Designing a minibinder for a Panagrolaimidae fatty-acid binding protein

This site posed a problem of mixed chemistry: greasy side chains on the target's helices lay beside lysines and polar loops and strands. A binder had to cover nonpolar surface without stranding polar groups away from water or a partner. The target was a lipocalin/cytosolic fatty-acid binding domain-containing protein from Panagrolaimidae, and the binder was a helical miniprotein of 63 residues. Every structure and outcome here was a prediction from modelled interfaces, not a measurement.

Target sequence: MDAFIGKWEHVECENFDAYMKQIGVGMIQRKMAGALKPTITYEKNGNKWKITVASSVKNTVTEFELDVEFEETTPDGRKAKSTFHFENGKLIQIQKSDKDSRFERWIEGDHLITTGECEGVKYKRVNKRV

Starting binder: GKEEKIREFEEYTKKPDPEFRRVAMELLKEELEKVPGDYEEKEQRVLREMMKEVDTVPLILQQ

This is the structural model for those sequences.
């Protein structure tokens, strides 16, 4: 998982509007989110990981340990419980709420690939190492 | 009035992302147009909710 460490700039995202709609994000936030191109930074300190999503609006931070469930608030304001697993070169996140999501993240060369899925609706994001 | 709320929101979103600001300003204007007449309390509520939307959008991008 150490290959994730570093800074990743936005390249593209496919079907994110449909995914956001599926998880209950309203039209206003979906349009605003489509106008942002955040930078993602992964850091490690011992067993703790820190993901920072930086945009011109605000930075957000997620902190976790692999295989340790933690609480978070989803973008649409729902409470969720998330666990991150690292398997076969993929960082897997299981997010449990009233609607469950599964995320997979992996590296292809200098690109960070993210997929997320809720109830059969899937998106794909690509970032590039800076 | 609505013009005052528009100016206040423009200042709130003045950060250096012109595409985001353009989208956010259009959405604010659309929401304010739904408020009939000059209802200061309702206009202020729209402004506050739109500011909250701006503040929480970054959480979507963590996905």
């Amino acid at each position: 998982m150490d290959a994730f460490i570093g800074k990743w700039e936005h390249v593209e995202c496919e079907n994110f509007d449909a995914y956001m709609k599926q998880i209950g994000v309203g039209m206003i936030q979906r349009k605003m989110a489509g106008a942002l191109k955040p930078t993602i930074t992964y850091e490690k300190n011992g067993n703790k990981w820190k993901i920072t999503v930086a945009s011109s609006v605000k930075n957000t931070v997620t902190e976790f340990e692999l295989d340790v469930e933690f609480e978070e608030t989803t973008p649409d304001g729902r409470k969720a419980k998330s666990t991150f697993h690292f398997e076969n070169g993929k960082l897997i996140q299981i997010q449990k709420s009233d609607k469950d999501s599964r995320f997979e993240r992996w590296i292809e060369g200098d690109h960070l690939i993210t997929t997320g899925e809720c109830e059969g609706v899937k998106y794909k994001r690509v970032n590039k190492r800076v | 009035g609505k013009e005052e709320k528009i100016r206040e929101f423009e200042e709130y979103t003045k950060k250096p992302d012109p595409e985001f600001r353009r989208v956010a300003m259009e959405l604010l204007k659309e929401e304010l147009e739904k408020v009939p007449g000059d209802y200061e309390e309702k206009e202020q509520r729209v402004l506050r909710e739109m500011m909250k939307e701006v503040d929480t959008v970054p959480l979507i991008l963590q996905q």

The starting binder met the target through its second and third helices, the loop before the second helix, and its C-terminal tail. In each round, a script made one substitution in the best design so far, and the variant was compared with that design.

1. Binder Gln62 to Lys changed a tail residue that lay against target Thr60 and hydrogen-bonded to target Thr62. The variant ranked far lower than the starting design, and no reliable pose emerged. A longer, positively charged side chain apparently did not suit this particular design, for reasons the contacts left unclear.

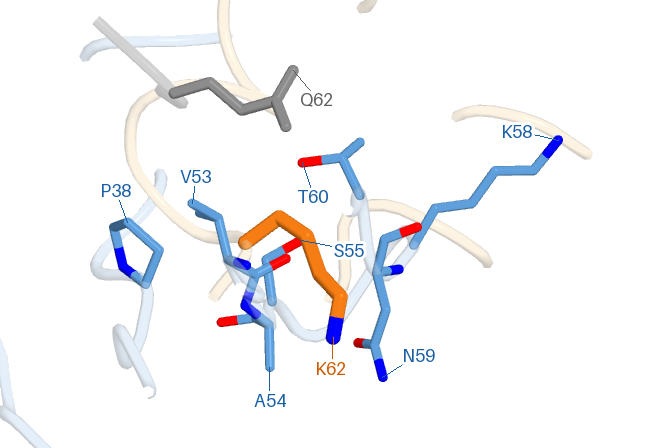
Binder Gln62 to Lys, overlaid on the earlier pose, with the old side chain gray, the new one orange, and target residues including Val53, Lys58 and Thr60 blue. Each close-up shows one of several predicted models, with close polar atoms joined by dashes; the text follows the consensus of the predictions, so the two can differ.

2. Binder Glu53 to Asp shortened a third-helix residue that touched target Ile28, Gln29 and Met32 and hydrogen-bonded to that glutamine. It ranked far lower, and the binder could not be placed with confidence. Aspartate holds its charge close to the backbone and favors helices less than glutamate, either of which may have hurt.

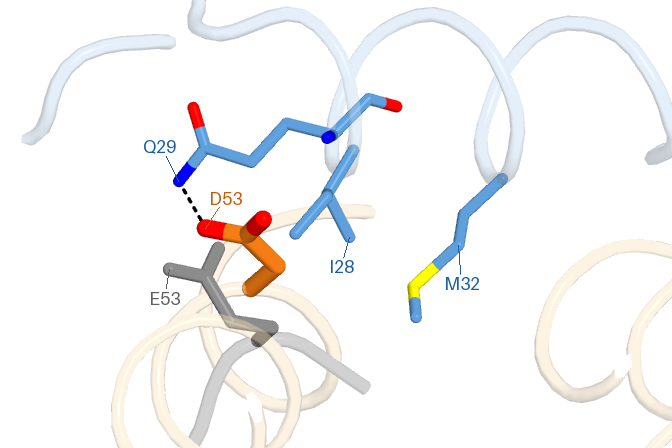
Binder Glu53 to Asp beside target Ile28, Gln29 and Met32.

3. Binder Pro58 to His replaced a third-helix proline resting on target Val57 and Lys58. This ranked higher and became the best design so far. The histidine lay against target Lys58 and Thr60. Elsewhere, binder Glu53 gained a backbone hydrogen bond to target Gln29, binder Val57 traded target Gln29 for target Val57, and binder Gln62 lost its bond to target Thr62. A polar ring may have suited this polar edge of the site.

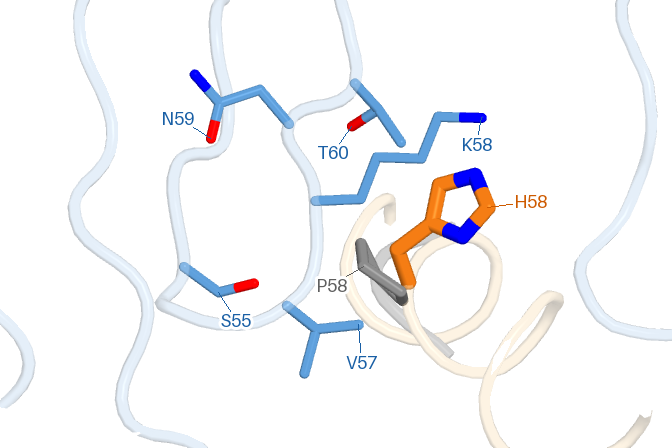
Binder Pro58 to His near target Val57, Lys58 and Thr60.

4. Binder Val57 to Ile enlarged a third-helix side chain nestled among target Met32, Ala33, Leu36 and Val57. The design ranked lower. Isoleucine kept all those neighbors and also reached target Gln29, so touching more did not help. The extra carbon may have crowded a space that valine already filled.

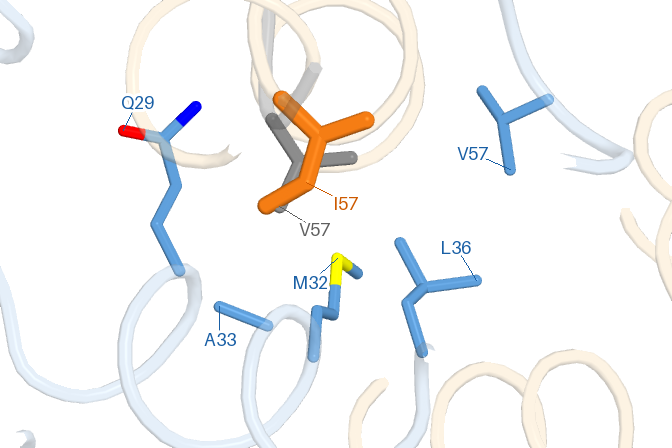
Binder Val57 to Ile among target Gln29, Met32, Ala33, Leu36 and Val57.

5. Binder Val57 to Thr altered the same contact with target Met32, Ala33, Leu36 and Val57. The result ranked far lower and lacked a dependable pose. Threonine is nearly the shape of valine but has a hydroxyl in place of a methyl, so the likely cost was putting a polar group among nonpolar neighbors.

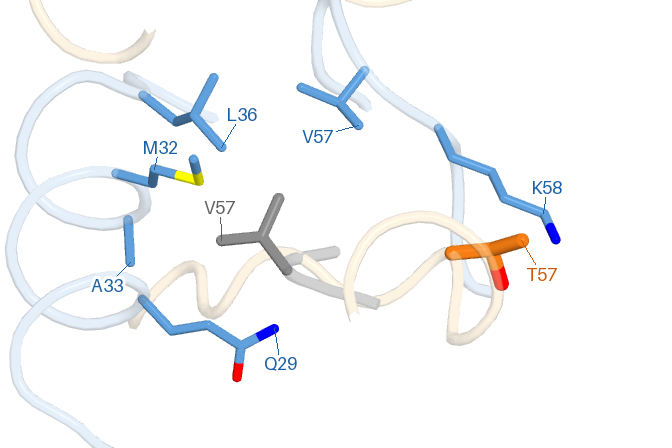
Binder Val57 to Thr, overlaid on the earlier pose, with target Met32, Ala33, Leu36 and Val57.

6. Binder Val23 to Ser changed a second-helix residue that touched target Ala35. It ranked far lower, with no convincing placement on the target. Serine is smaller and more polar, and it probably could not supply the nonpolar contact that helped seat this helix.

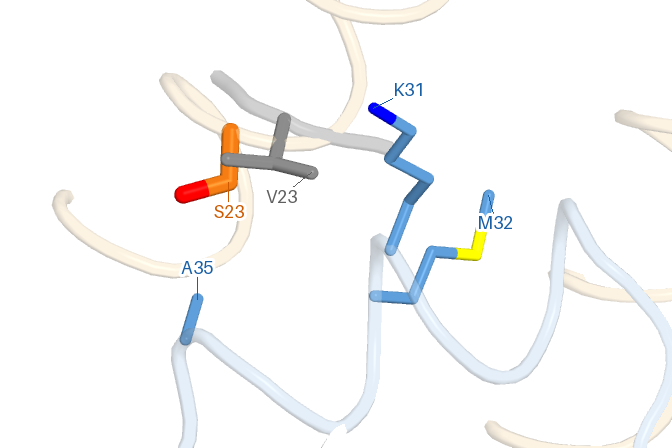
Binder Val23 to Ser facing target Lys31, Met32 and Ala35.

7. Binder Phe20 to Leu replaced a second-helix ring that spanned target Met32, Leu36 and Val57. This variant ranked far lower, and its pose was uncertain. Since leucine is also hydrophobic, the ring's reach or flat shape seemed to matter beyond simple greasiness.

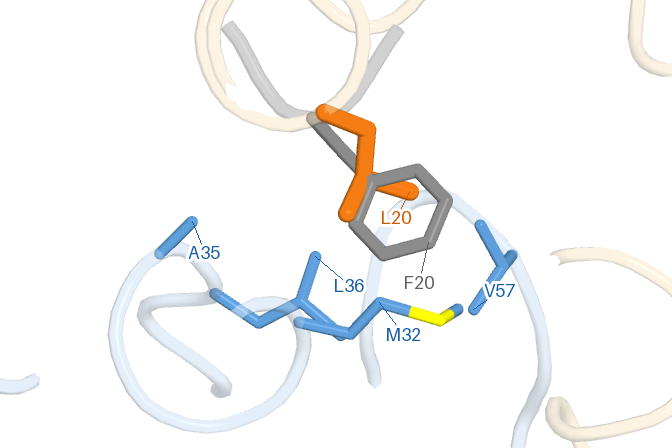
Binder Phe20 to Leu with target Met32, Ala35, Leu36 and Val57.

8. Binder Ile60 to Thr changed a residue late in the third helix, surrounded by target Phe16, Met20, Val25, Gln29, Ala33 and Pro75. The ranking was about the same, and isoleucine stayed. Threonine touched only target Val25 and Pro75. The contacts did not explain why losing so much packing cost so little, a reminder that a well-surrounded residue need not be a sensitive one.

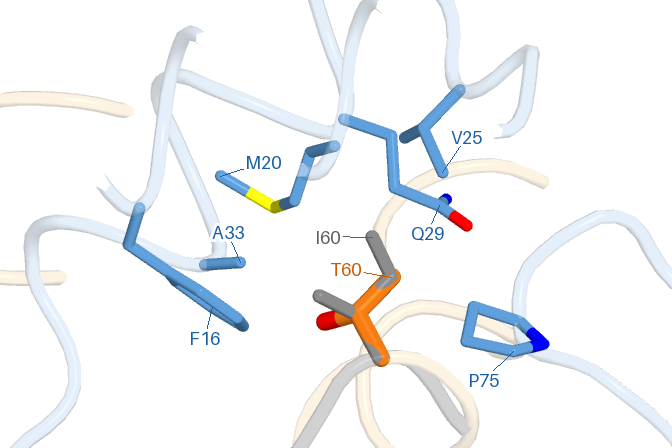
Binder Ile60 to Thr amid target Phe16, Met20, Val25 and Pro75.

9. Binder Pro16 to Glu altered the loop before the second helix, where proline leaned on target Val57. The design ranked higher, and the substitution was carried forward alongside His58. Glutamate still touched target Val57 and added hydrogen bonds to its backbone and to target Ser56, while binder Asp17 lost its own bond to that serine. The gain plausibly came from a side chain able to accept hydrogen bonds from the target loop, which proline's cannot do.

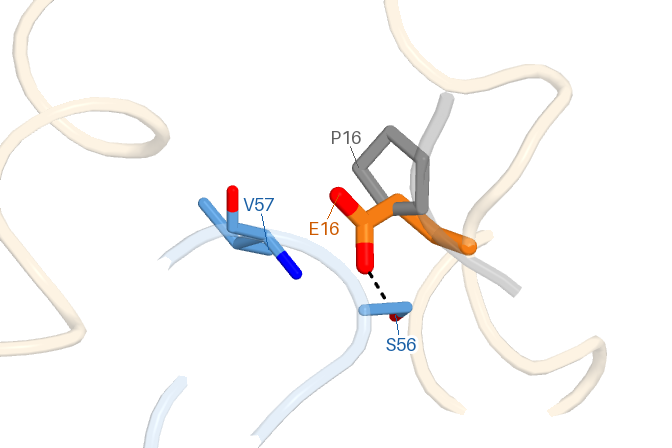
Binder Pro16 to Glu beside target Ser56 and Val57.

10. Binder Glu49 to Phe put a ring at a third-helix position with no lasting target contact. It ranked about level and was not kept. The phenylalanine reached target Ile28, but binder Met50 left target Met32 and binder Glu53 lost a hydrogen bond to target Gln29. The gain and losses may have cancelled.

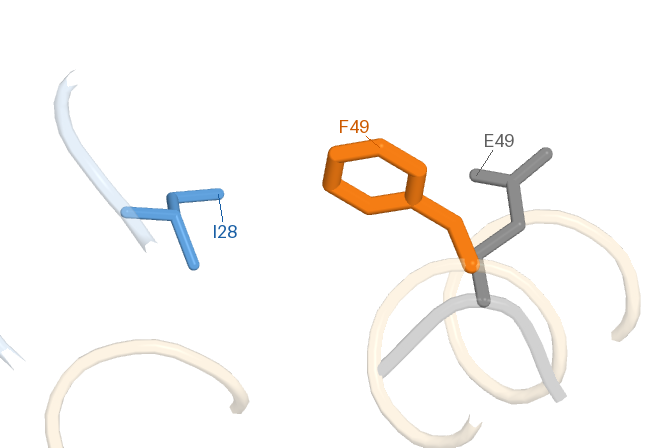
Binder Glu49 to Phe near target Ile28.

11. Binder Glu19 to Phe replaced a second-helix residue that only grazed target Ala35 and Lys37. The variant ranked far lower. The ring settled on target Ala35, while binder Glu16 and Phe20 both lost their hold on target Val57. Added bulk may have displaced these neighbors, and removing a negative charge near target Lys37 may also have hurt.

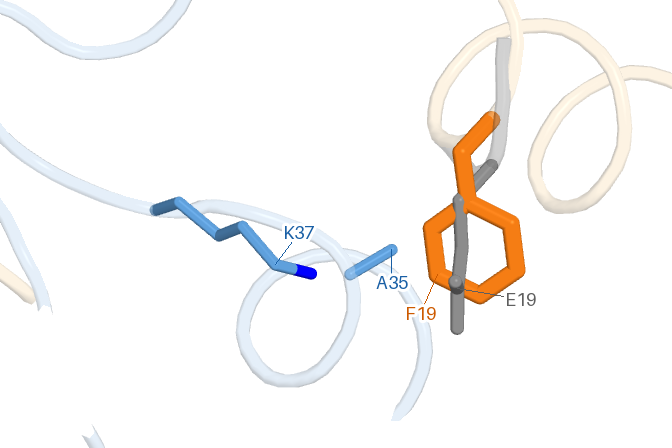
Binder Glu19 to Phe with target Ala35 and Lys37.

12. Binder Phe20 to Val shrank the side chain covering target Met32, Leu36 and Val57. This ranked lower. Valine kept the first two partners but missed target Val57, whose backbone also lost its bond to binder Glu16. Binder Val23 moved from target Ala35 to Met32, which binder Leu27 no longer touched. As with leucine, a smaller aliphatic group seemed unable to stand in for the ring.

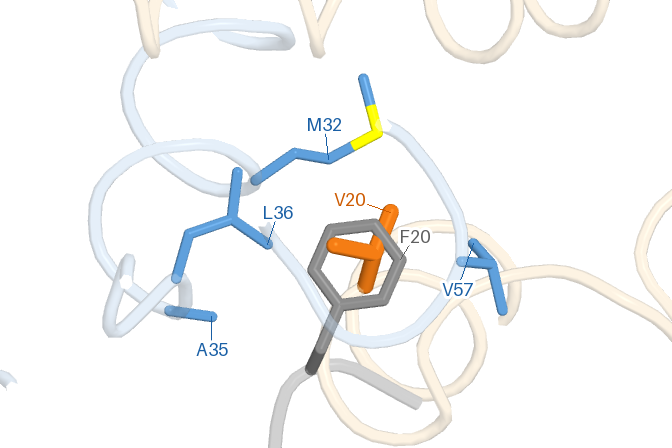
Binder Phe20 to Val near target Met32, Leu36 and Val57.

13. Binder Val57 to Tyr introduced an aromatic side chain where valine then touched target Met32, Ala33 and Leu36. It ranked lower than the best design so far. Tyrosine met only target Gln29, and binder Glu16, Phe20 and Leu27 each lost an interaction. The ring was probably too large for the space, consistent with the isoleucine result.

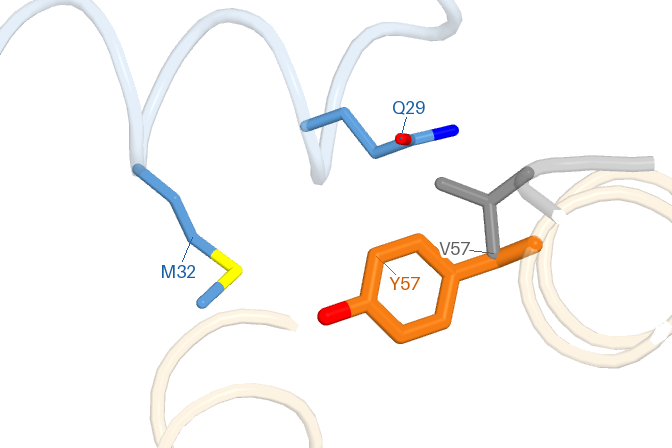
Binder Val57 to Tyr, with the old binder overlaid on the new pose, beside target Gln29 and Met32.

14. Binder Asp17 to Pro changed a loop residue that by then merely brushed target Ser56. The design ranked higher, and Pro17 joined Glu16 and His58 in the best design so far. Proline itself only skimmed target Leu36, Ser55 and Ser56. Binder Asp55 gained a backbone hydrogen bond to target Lys58, and binder Leu61 exchanged target Pro38 for Phe16. Binder Phe20 lost target Val57, and binder Gln63 lost its backbone bond to target Tyr123. Proline may have helped indirectly by stiffening the loop.

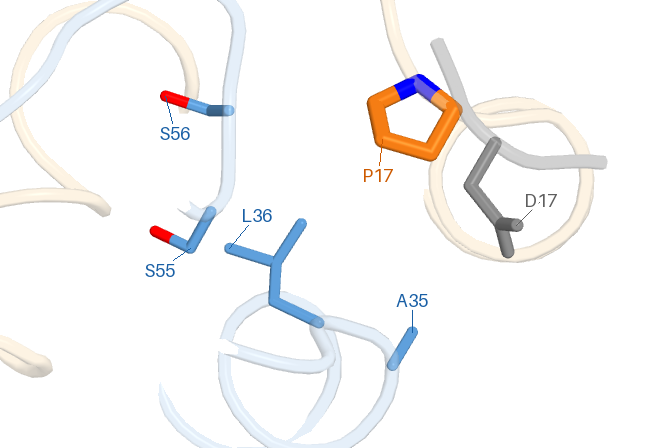
Binder Asp17 to Pro near target Leu36, Ser55 and Ser56.

15. Binder Glu49 to Phe came up again in the updated design, where the glutamate still had no regular partner. The ranking hardly moved, and glutamate remained. The ring again met target Ile28 at the same expense to binder Met50 and Glu53, while binder Gln62 gained a hydrogen bond to target Glu72. This looked like another even trade.

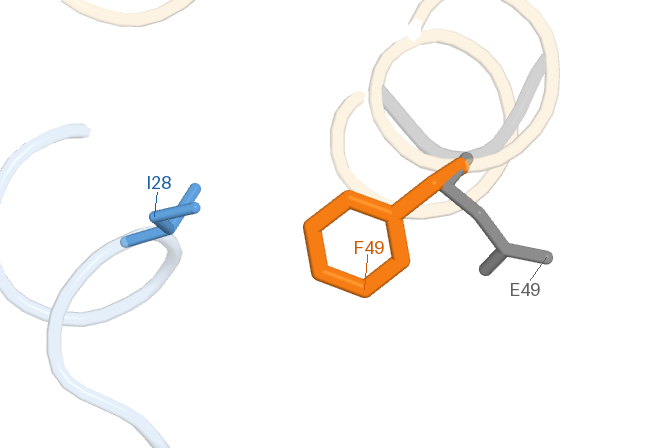
Binder Glu49 to Phe beside target Ile28.

16. Binder Glu53 to Ser trimmed a residue that lay across target Ile28, Gln29 and Met32, with side-chain and backbone hydrogen bonds to the glutamine. It ranked about the same and was not adopted. Serine touched only target Met32, so those bonds appeared dispensable here. The earlier aspartate result therefore more likely reflected a misplaced charge than lost reach, although the surrounding design had also changed.

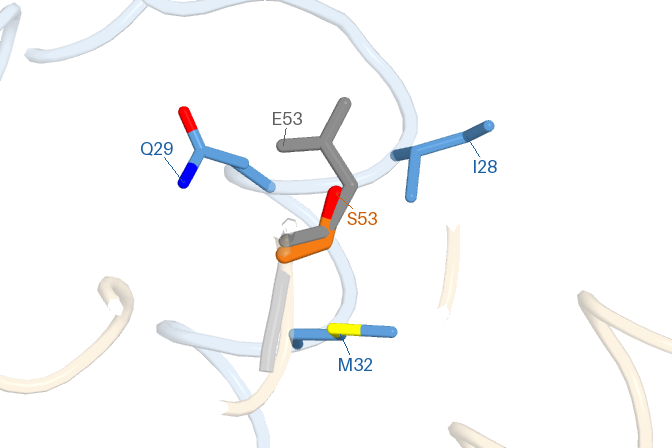
Binder Glu53 to Ser with target Ile28, Gln29 and Met32.

17. Binder Gln62 to Lys recurred, with the glutamine now touching target Thr60 and bonding to the backbone of target Thr73. The variant ranked about level, and glutamine was retained. Lysine stayed against target Thr60 and formed a salt bridge with target Glu72, while binder Gln63 regained its backbone bond to target Tyr123. The contrast with the first round suggested that this substitution's effect depended on the rest of the binder.

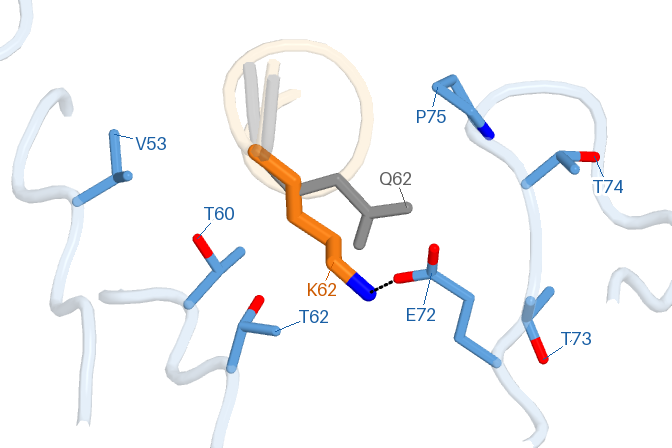
Binder Gln62 to Lys near target Thr60, Glu72 and Thr73.

18. Binder Glu19 to Asn neutralized a side chain that now formed a salt bridge with target Lys37. It ranked far lower. Asparagine found no stable partner and the binder shifted, bringing its Phe20 and Ala24 onto target Ile28 and its Val23 onto target Met32. Binder Glu16 left target Val57, and binder Phe20 left target Leu36. Together with the phenylalanine result at this position, this suggested that the glutamate helped keep the second helix in register.

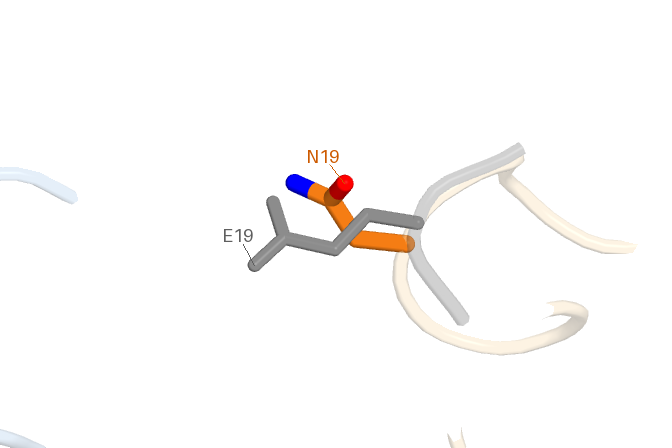
Binder Glu19 to Asn, with the old binder overlaid on the new pose and no target residue near enough to draw.

19. Binder His58 to Leu replaced the polar ring resting on target Lys58. The design ranked far lower. Leucine touched target Ser55 and Lys58, and binder Glu16, Phe20 and Leu61 gained contacts. However, binder Glu31 lost target Ile28, and binder Glu53 lost its packing and backbone bond with target Gln29. Histidine's advantage thus seemed to involve its own shape or polarity, beyond the removal of proline from a helix.

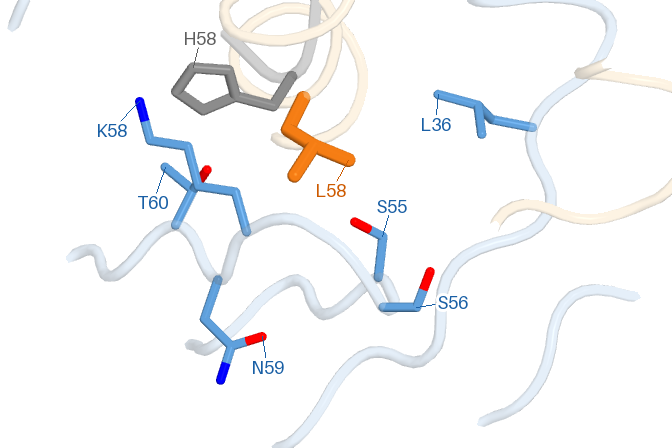
Binder His58 to Leu beside target Ser55, Lys58 and Thr60.

The best design overall came from round 14 and carried Pro16 to Glu, Asp17 to Pro and Pro58 to His. It ranked far higher than the start, and its interface was predicted with confidence.

Final binder: GKEEKIREFEEYTKKEPPEFRRVAMELLKEELEKVPGDYEEKEQRVLREMMKEVDTVHLILQQ

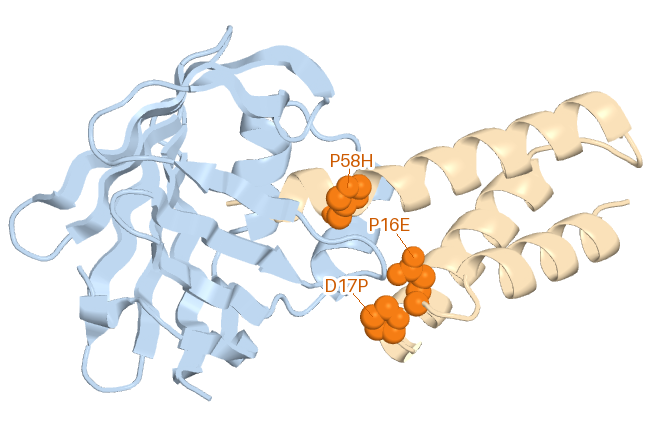
The final complex, with the target pale blue, the binder pale orange, and the substituted binder side chains Glu16, Pro17 and His58 as orange spheres.

The predictions favored closely fitted nonpolar cover for the target's helical patch at Met32, Ala33, Ala35 and Leu36. On the binder, that meant an aromatic ring at position 20 and compact valines at 23 and 57. Smaller aliphatic groups at 20, hydroxyls at 23 or 57, and extra bulk at 57 all ranked lower.

Around that patch, they favored binder Glu16 against the backbone of target Val57, binder Pro17 in the loop, binder Glu19 facing target Lys37, and binder His58 beside target Lys58. Every improvement arose at this rim, next to the target loop running from Ser55 to Asn59. The substitutions to avoid there were phenylalanine or asparagine at binder position 19 and leucine at 58.

Other binder positions were more forgiving. Phenylalanine at 49, serine at 53 and threonine at 60 left the ranking about level, although aspartate at 53 was strongly disfavored and lysine at 62 was tolerated only in the later design. Across the site, the predictions favored side chains of suitable size and polarity over those that simply touched more of the target.